# Fitting a nanobody to a helix and strand of phosphoribosylformylglycinamidine synthase

An isoleucine on a target helix stood at the centre of this binding site, its branched, nonpolar side chain surrounded by residues of a nanobody. The target was phosphoribosylformylglycinamidine synthase from Streptosporangiaceae, and the sequence used may be just one domain of it. None of these binders was made or assayed, so every structure and outcome is a prediction.

Target sequence: MLIQLTMRKAHGLPMPGSPVDGIRIMALLPSRWHKDLTQATGDIVIRVRTDESTTTAQVRAVVTEILTNPEVDNWELVTCRTLLAKNHEEDAAEGGNQ

Starting nanobody: QVQLVESGGGLVQAGGSLRLSCAASGFTGSIYISGWYRQAPGKQRELVAAILKDGRTIYADFVEGRFTISRGNAKNTVYLQMNSLSVEDTAVYYCATAIKPRGQPPQGYWGQGTQVTVSS

Predicted structure:
Amino acid sequence: MLIQLTMRKAHGLPMPGSPVDGIRIMALLPSRWHKDLTQATGDIVIRVRTDESTTTAQVRAVVTEILTNPEVDNWELVTCRTLLAKNHEEDAAEGGNQ
Amino acid sequence: QVQLVESGGGLVQAGGSLRLSCAASGFTGSIYISGWYRQAPGKQRELVAAILKDGRTIYADFVEGRFTISRGNAKNTVYLQMNSLSVEDTAVYYCATAIKPRGQPPQGYWGQGTQVTVSS
């Protein structure tokens, strides 16, 4: 199952983004997941591939726990969504999202 | 006064190879994370590869096995061996490190970047 995580810097914190925060989060994610850090500046975007027994809710819970770590707790999980969950719509709608 | 000095960029023909180097100096802690990023014109800066303190490596999916990140024996130098280069690899490549000073949280640093240009 492919899941996209979008993390955003918490409001009201004056800290500049660290170039390695995305890598820190990657290193804290379970080693059994395949992970691709697709955006490392601005928002942090990570694509995670899990086995079929892992739910999106379980991924959200793991990430929420990780973001309580003081080294990365200036980041918030904004979205946690399954990619290709509606394969039929993506096949039919080239760039036609609303 | 932490300094990251990048070298090894330049012009190369498609299918060719380059080896980038990043030497870190001016600190009294240990390097916790090292990484290579790239930014092509009009695109966002993206991770290419990282190496963690424990030796684990992380590669972006677009690398497709063509690049290898490694550390030198002294562990203050990180390398990126880039093989089978294509025009899509043309970008400014940046070294980044996290250094944990004694009694402080880890801090991140960028290099100035080195241009890699792949001609067809």
């Amino acid at each position: 199952m492919l899941i996209q995580l979008t993390m955003r810097k918490a409001h009201g914190l004056p800290m500049p983004g660290s170039p390695v925060d995305g890598i820190r989060i990657m290193a804290l994610l379970p080693s059994r997941w395949h992970k691709d850090l697709t955006q490392a500046t601005g928002d942090i975007v990570i694509r995670v591939r899990t086995d079929e027994s892992t739910t999106t809710a379980q991924v959200r819970a793991v990430v929420t726990e990780i973001l309580t770590n003081p080294e990365v707790d200036n980041w918030e999980l904004v979205t946690c969504r399954t990619l290709l969950a509606k394969n039929h719509e993506e096949d039919a709608a080239e760039g036609g999202n609303q | 006064q932490v300094q990251l000095v990048e070298s090894g960029g330049g012009l190369v023909q498609a299918g060719g190879s380059l080896r980038l180097s990043c030497a870190a100096s001016g600190f009294t802690g240990s390097i916790y994370i090292s990484g290579w990023y790239r930014q092509a014109p009009g695109k966002q800066r993206e991770l290419v590869a990282a190496i963690l303190k424990d030796g684990r490596t992380i590669y972006a999916d677009f690398v497709e096995g063509r690049f290898t990140i490694s550390r030198g024996n002294a562990k203050n130098t990180v390398y990126l061996q880039m093989n089978s280069l294509s025009v899509e690899d043309t970008a400014v490549y940046y070294c980044a490190t996290a250094i944990k000073p004694r009694g402080q949280p880890p801090q991140g640093y960028w290099g100035q970047g080195t241009q890699v240009t792949v001609s067809s």

Residues were numbered sequentially along each chain, without an antibody numbering scheme. The central isoleucine was the target's Ile23, and the binder's Ile33, Tyr37, Leu47 and Ala50 lay against it. The target's Val20, Arg24, Met26 and Ala27 made up the rest of the helical surface, with Pro19 in the loop just before it. A target strand from His34 to Gln39 met the nanobody's framework, the scaffold that carries its three variable loops, CDR1 to CDR3.

Every swap was made in the binder. Each mutant was compared with the template, meaning the best design up to that point, which at first was the starting nanobody.

## 1. Tyrosine in place of Leu52

Leu52, in CDR2, only grazed the target's Ile23 and Ala27. With tyrosine there, predicted affinity decreased sharply, and the template was kept.

The mutant could not be placed on the target with confidence, so it offered no contacts to interpret. A rigid ring tipped with a hydroxyl may have been a poor match for this nonpolar patch.

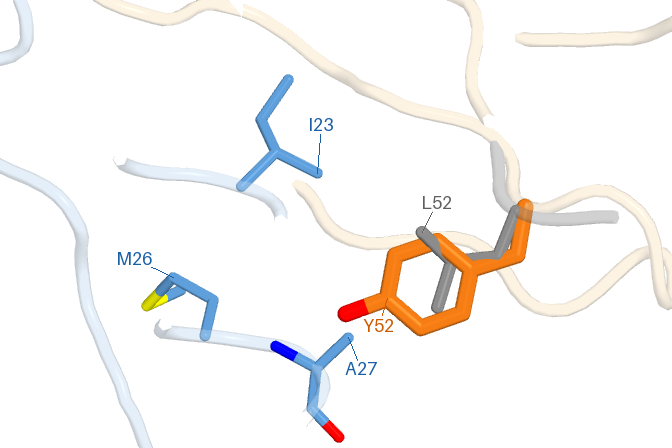
Tyrosine in place of Leu52, overlaid on the template's pose, with the old side chain in gray, the new one in orange and the target's Ile23, Met26 and Ala27 in blue. Throughout, dashed lines are the polar contacts of just the one model drawn; the discussion ignores those that don't recur across predictions.

## 2. Tryptophan in place of Tyr109

Tyr109 of CDR3 made slight contact with the target's Pro19. Exchanging it for tryptophan was predicted to be harmless, but brought no advantage and was not carried forward.

Trp109 had no consistent contact with the target. The position probably lay too near the rim of the interface for a larger ring to matter.

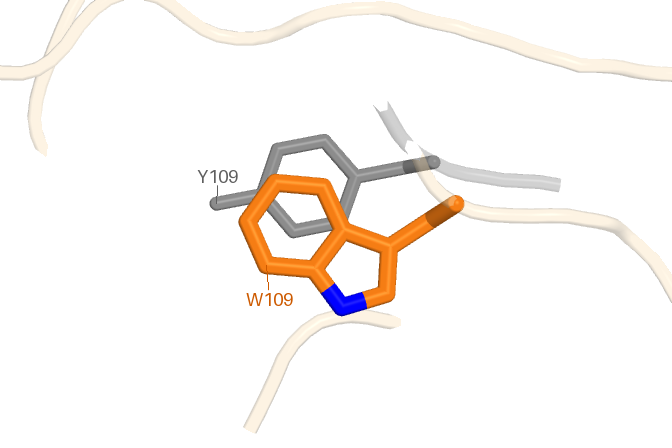
Tryptophan in place of Tyr109, with no target residue near enough to be drawn.

## 3. Glutamate in place of Ala50

Ala50, in CDR2, rested its methyl group against the target's Ile23. Glutamate was strongly disfavored by the calculation, and alanine stayed.

No reliable binding pose emerged. Glutamate is much longer than alanine and probably lacked room. Burying its charge against a hydrocarbon side chain would also mean shedding water without gaining a polar partner.

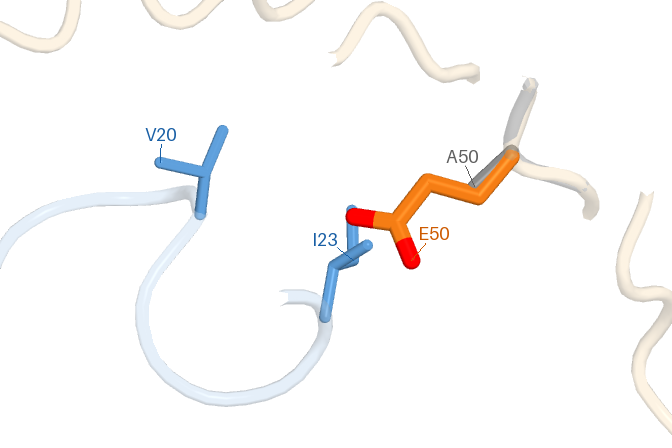
Glutamate in place of Ala50, overlaid on the template's pose beside the target's Val20 and Ile23.

## 4. Isoleucine in place of Arg56

Arg56 of CDR2 lightly brushed the target's Ala27. Putting isoleucine there gave a predicted loss, so the swap was dropped.

Ile56 found no lasting partner on the target, although the binder's Tyr37 gained contact with the target's Pro19. These small changes did not explain the loss.

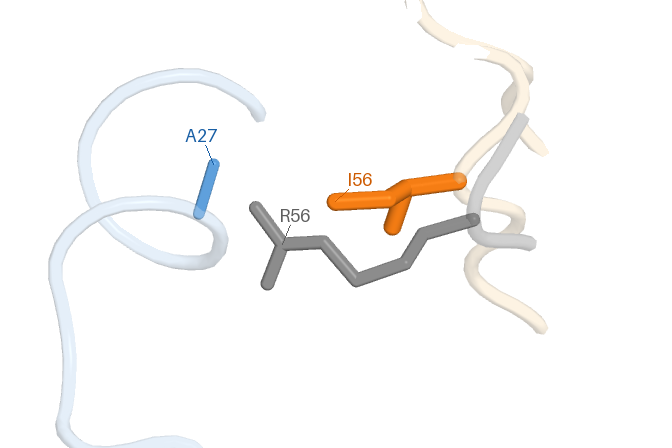
Isoleucine in place of Arg56, shown with the target's Ala27.

## 5. Tyrosine in place of Ile33 and leucine in place of Gly108

Ile33, in CDR1, lay across the target's Val20, Ile23 and Arg24, while Gly108, in CDR3, just reached the target's Ser18 and Pro19. With both swaps, the modelled interface deteriorated severely, and neither was retained.

The pose was too uncertain to read. Tyrosine might have crowded the helix, or leucine might have strained a loop that relied on glycine's flexibility. Since the swaps came together, neither could be singled out.

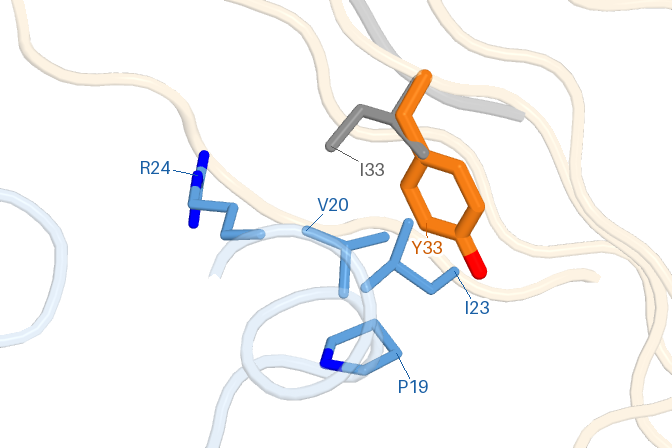
Tyrosine in place of Ile33, overlaid on the template's pose among the target's Pro19, Val20, Ile23 and Arg24.

## 6. Tryptophan in place of Gln107

Gln107 sat in CDR3 without a stable contact to the target. Predicted affinity was essentially unchanged by tryptophan, and the template remained as it was.

Trp107 did not engage the target either. A large hydrophobic side chain generally helps when it has a surface to cover, and this one apparently found none.

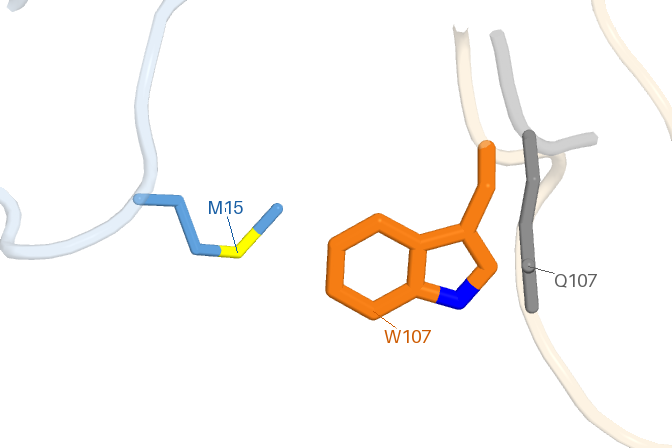
Tryptophan in place of Gln107, shown with the target's Met15.

## 7. Asparagine in place of Tyr32

Tyr32, next to Ile33 in CDR1, had no persistent contact with the target. The swap to asparagine was predicted to be helpful, and this mutant became the template.

Asn32 made only glancing contact with the target's Arg24, too little to account for the gain. Perhaps a smaller polar residue suited the arginine's surroundings or let CDR1 settle differently.

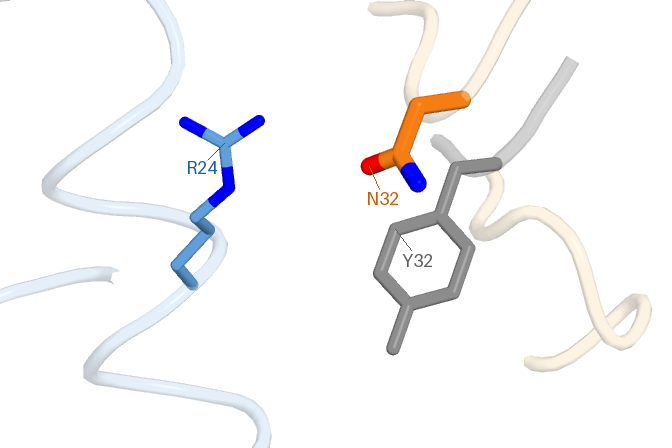
Asparagine in place of Tyr32, near the target's Arg24.

## 8. Phenylalanine in place of Leu52

In the template carrying Asn32, Leu52 sat against the target's Ala27. Phenylalanine produced a large predicted loss and was set aside.

Yet Phe52 reached both Ile23 and Ala27 of the target. The binder's Asp61 also gained packing against the target's His34, as did its Pro106 against the target's Arg24. The contacts therefore did not explain the result. As with tyrosine, the ring may have fitted awkwardly, since touching more residues does not guarantee a better fit.

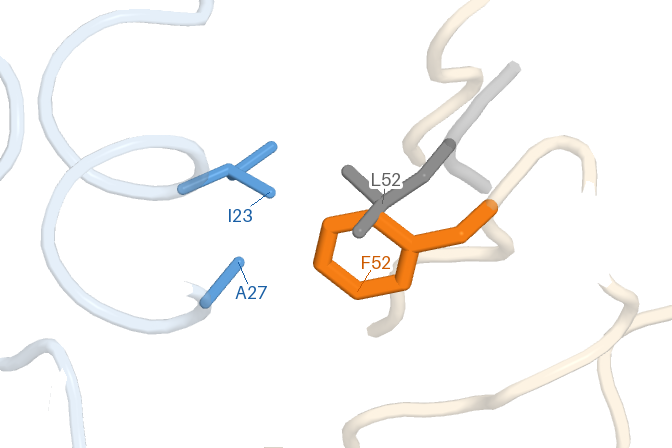
Phenylalanine in place of Leu52, beside the target's Ile23 and Ala27.

## 9. Serine in place of Arg56 and valine in place of Ala98

In this template, Arg56 formed a hydrogen bond to the backbone of the target's Ala27, and Ala98 of CDR3 lay against the target's Val20. The pair of swaps was predicted to be very harmful, leaving the template unchanged.

No trustworthy pose was obtained. Serine was probably too short to keep the hydrogen bond, and branched valine may have crowded the target's Val20. Either swap, or both, could have been responsible.

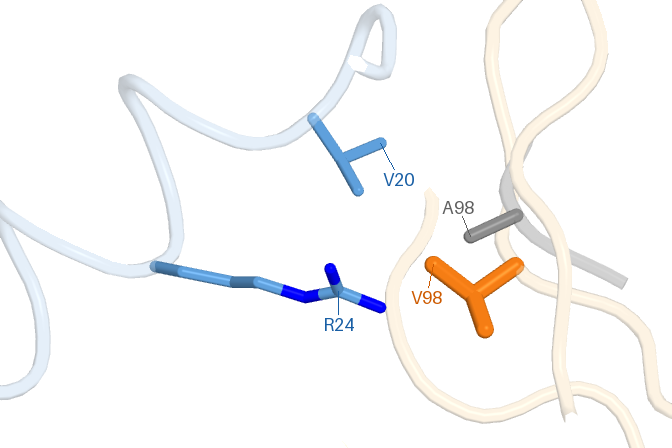
Valine in place of Ala98, shown with the target's Val20 and Arg24.

## 10. Glutamate in place of Asn32 and tryptophan in place of Leu52

Asn32 skimmed the target's Arg24, and Leu52 leaned on the target's Ala27. With the two swaps together, the modelled interface improved, and both passed into the template.

Trp52 covered the target's Ile23 and Ala27, while Glu32 still only skimmed Arg24. New backbone-to-backbone hydrogen bonds joined the binder's Arg45 to the target's Ala40 and the binder's Leu47 to the target's Leu37. The binder's Glu46 also met the target's Thr38, whereas its Ile58 lost contact with the target's Met26.

The nanobody seemed to have settled more closely along the strand. Tryptophan's fused rings may have fitted in a way that phenylalanine and tyrosine could not, or glutamate may have helped through attraction to the target's Arg24. Neither swap was tried alone, so the credit belonged to the pair.

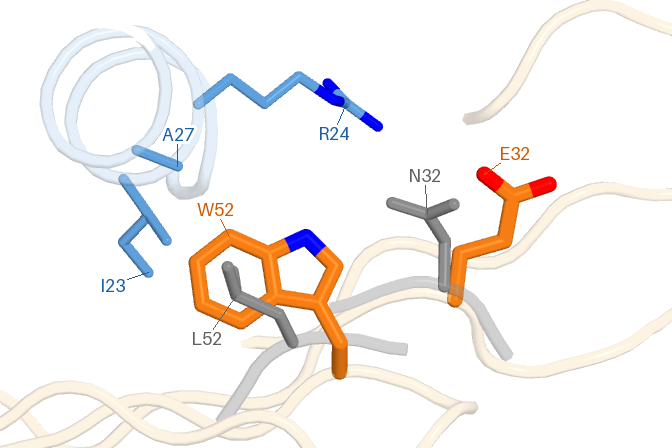
Tryptophan in place of Leu52 and glutamate in place of Asn32, with the target's Ile23, Arg24 and Ala27.

## 11. Isoleucine in place of Ala50

Ala50 still lay against the target's Ile23. Isoleucine decreased predicted affinity greatly and was not kept.

As with glutamate, the complex had no dependable pose. Because a charged and a nonpolar replacement both fared badly, their shared problem was most likely size.

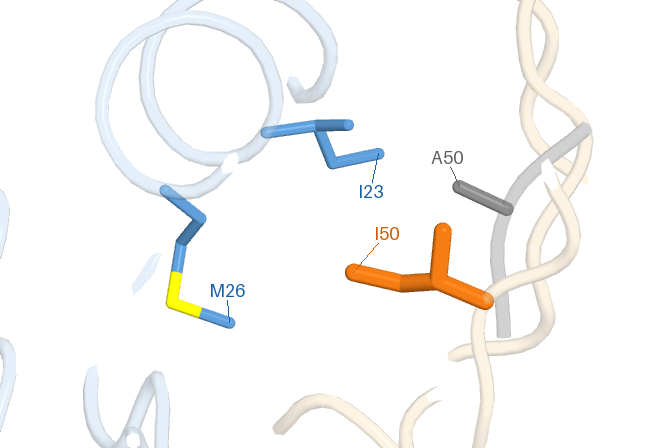
Isoleucine in place of Ala50, shown with the target's Ile23 and Met26.

## 12. Leucine in place of Ala96

Ala96, at the base of CDR3, touched the target's Pro19. The calculation heavily disfavored leucine, and the template stood.

Leu96 still met that proline, and the binder's Tyr37 gained packing against it, but the pose shifted. The binder's Ile33 lost the target's Val20, and its Arg45 lost both the backbone bond to the target's Ala40 and contact with the neighbouring Thr41. The longer side chain probably acted as a wedge, disturbing contacts well beyond its own position.

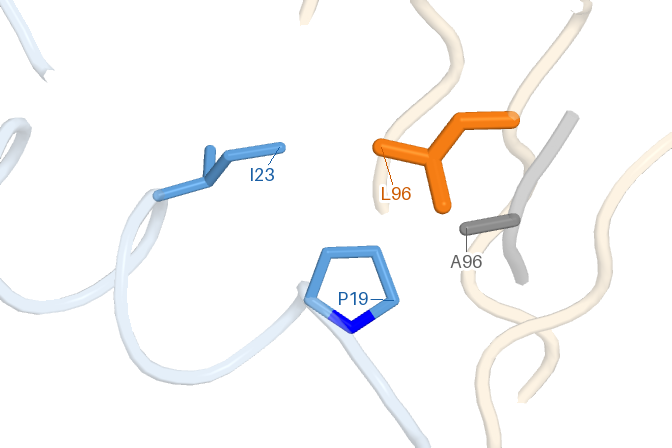
Leucine in place of Ala96, beside the target's Pro19 and Ile23.

## 13. Tyrosine in place of Ala96

Here the same alanine, resting on the target's Pro19, gave way to an aromatic ring. The result was a large predicted loss, so Ala96 was retained.

This time no convincing pose was found. Taken with the leucine mutant, that suggested the space beside the proline held little more than a methyl group.

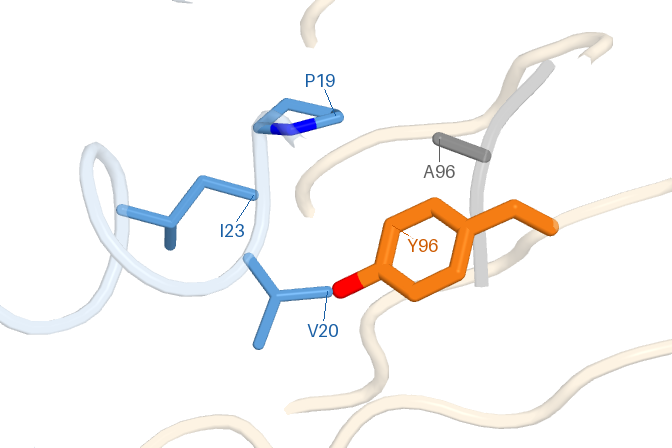
Tyrosine in place of Ala96, shown with the target's Pro19, Val20 and Ile23.

## 14. Leucine in place of Arg56

In the template carrying Glu32 and Trp52, Arg56 had no regular contact with the target. Leucine was predicted to be very harmful, and arginine stayed.

Leu56 likewise formed no stable contact, while the binder's Tyr37 gained the target's Leu37 and its Ile58 regained the target's Met26. Nothing in these changes explained the loss. Every mutant lacking Arg56 had fared worse, which hinted at an indirect role, perhaps through charge or the shape of CDR2.

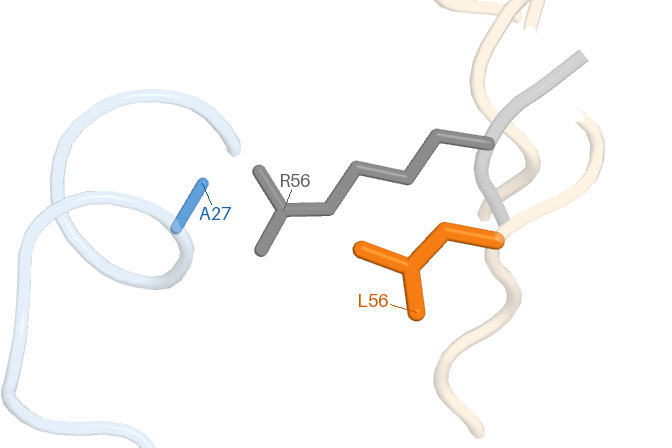
Leucine in place of Arg56, shown with the target's Ala27.

## 15. Tryptophan in place of Ala98

Ala98 sat against the target's Val20. With tryptophan there, the modelled interface deteriorated markedly, and the swap was discarded.

Trp98 spread over the target's Ser18, Val20 and Arg24. However, the binder's Ile33 and Tyr37 both lost the target's Ile23, and its Glu46 lost the target's Thr38. The bulky rings probably propped the nanobody away from the centre of the site. The earlier mutant containing Val98 was consistent with such crowding, though it carried a second swap.

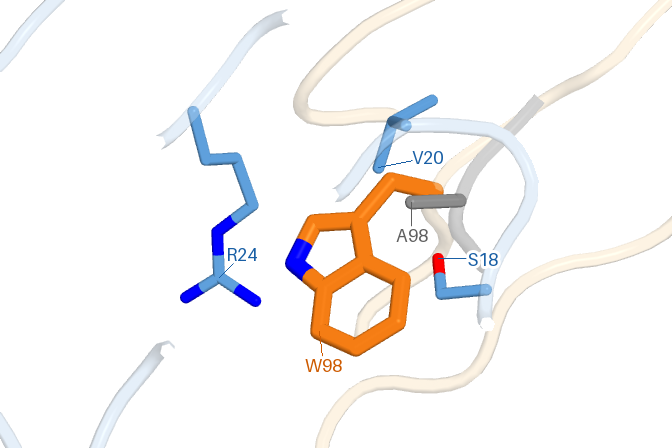
Tryptophan in place of Ala98, among the target's Ser18, Val20 and Arg24.

## 16. Glutamate in place of Pro106

Pro106, in CDR3, made only marginal contact with the target's Arg24 in this template. Predicted affinity increased with glutamate, and the mutant became the template.

Glu106 formed a salt bridge, a close pairing of opposite charges, with that arginine. Elsewhere, the binder's Asp61 lost its hydrogen bond and packing with the target's His34. The new charge pair probably outweighed those losses.

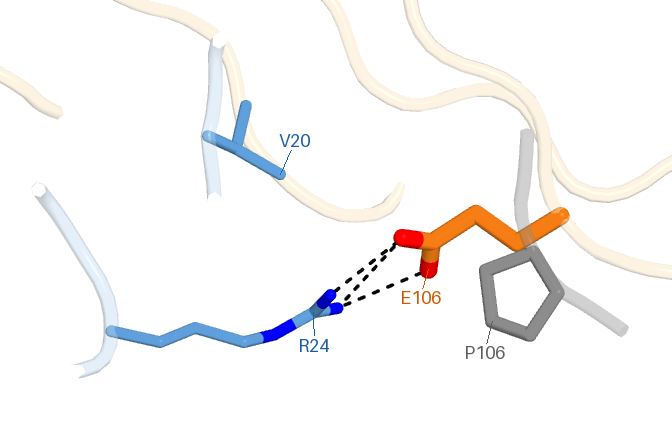
Glutamate in place of Pro106, shown with the target's Val20 and Arg24.

## The final design and what the target favored

Mutant 16 was the best design overall, with a large predicted gain over the start. It carried glutamate in place of Tyr32, tryptophan in place of Leu52 and glutamate in place of Pro106.

Final nanobody: QVQLVESGGGLVQAGGSLRLSCAASGFTGSIEISGWYRQAPGKQRELVAAIWKDGRTIYADFVEGRFTISRGNAKNTVYLQMNSLSVEDTAVYYCATAIKPRGQPEQGYWGQGTQVTVSS

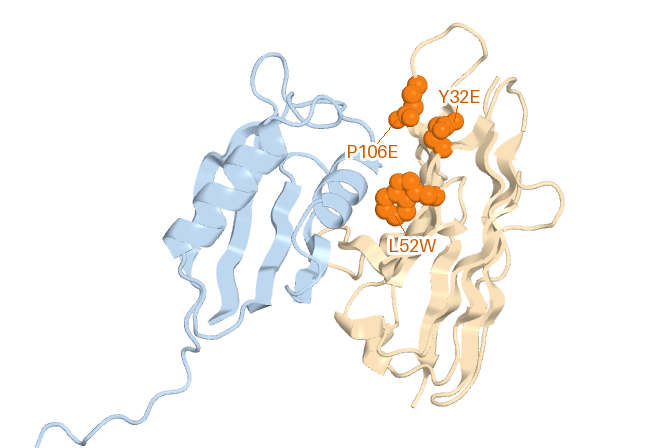
The whole final complex, with the target in pale blue, the binder in pale orange and the side chains that differ from the start as orange spheres.

The predictions favored a close nonpolar fit around the target's Ile23, supplied by the binder's Ile33, Tyr37, Leu47, Ala50 and Trp52. Beside this core, the binder's Ala96 and Trp110 met the target's Pro19, and its Ala98 met the target's Val20. The framework held the strand and adjoining loop, with backbone hydrogen bonds linking the binder's Arg45, Leu47 and Asp61 to the target's Ala40, Leu37 and Asp36, respectively. Asp61 lay near the like charge of Asp36 but also formed a salt bridge with the target's Arg49.

Near the target's Arg24, the calculations preferred acidic or small polar binder residues: glutamate at 106, and asparagine or glutamate at 32. Glu32 and Trp52 were supported only as a pair. Keeping Arg56 was also favored, for reasons the contacts left unclear, while tryptophan at 107 or 109 added nothing.

The predictions argued against phenylalanine or tyrosine at binder position 52, nonpolar replacements at 56, and the combination of Tyr33 and Leu108. Most consistently, they favored keeping alanine at 50, 96 and 98, where the target's own side chains appeared to fill the available space.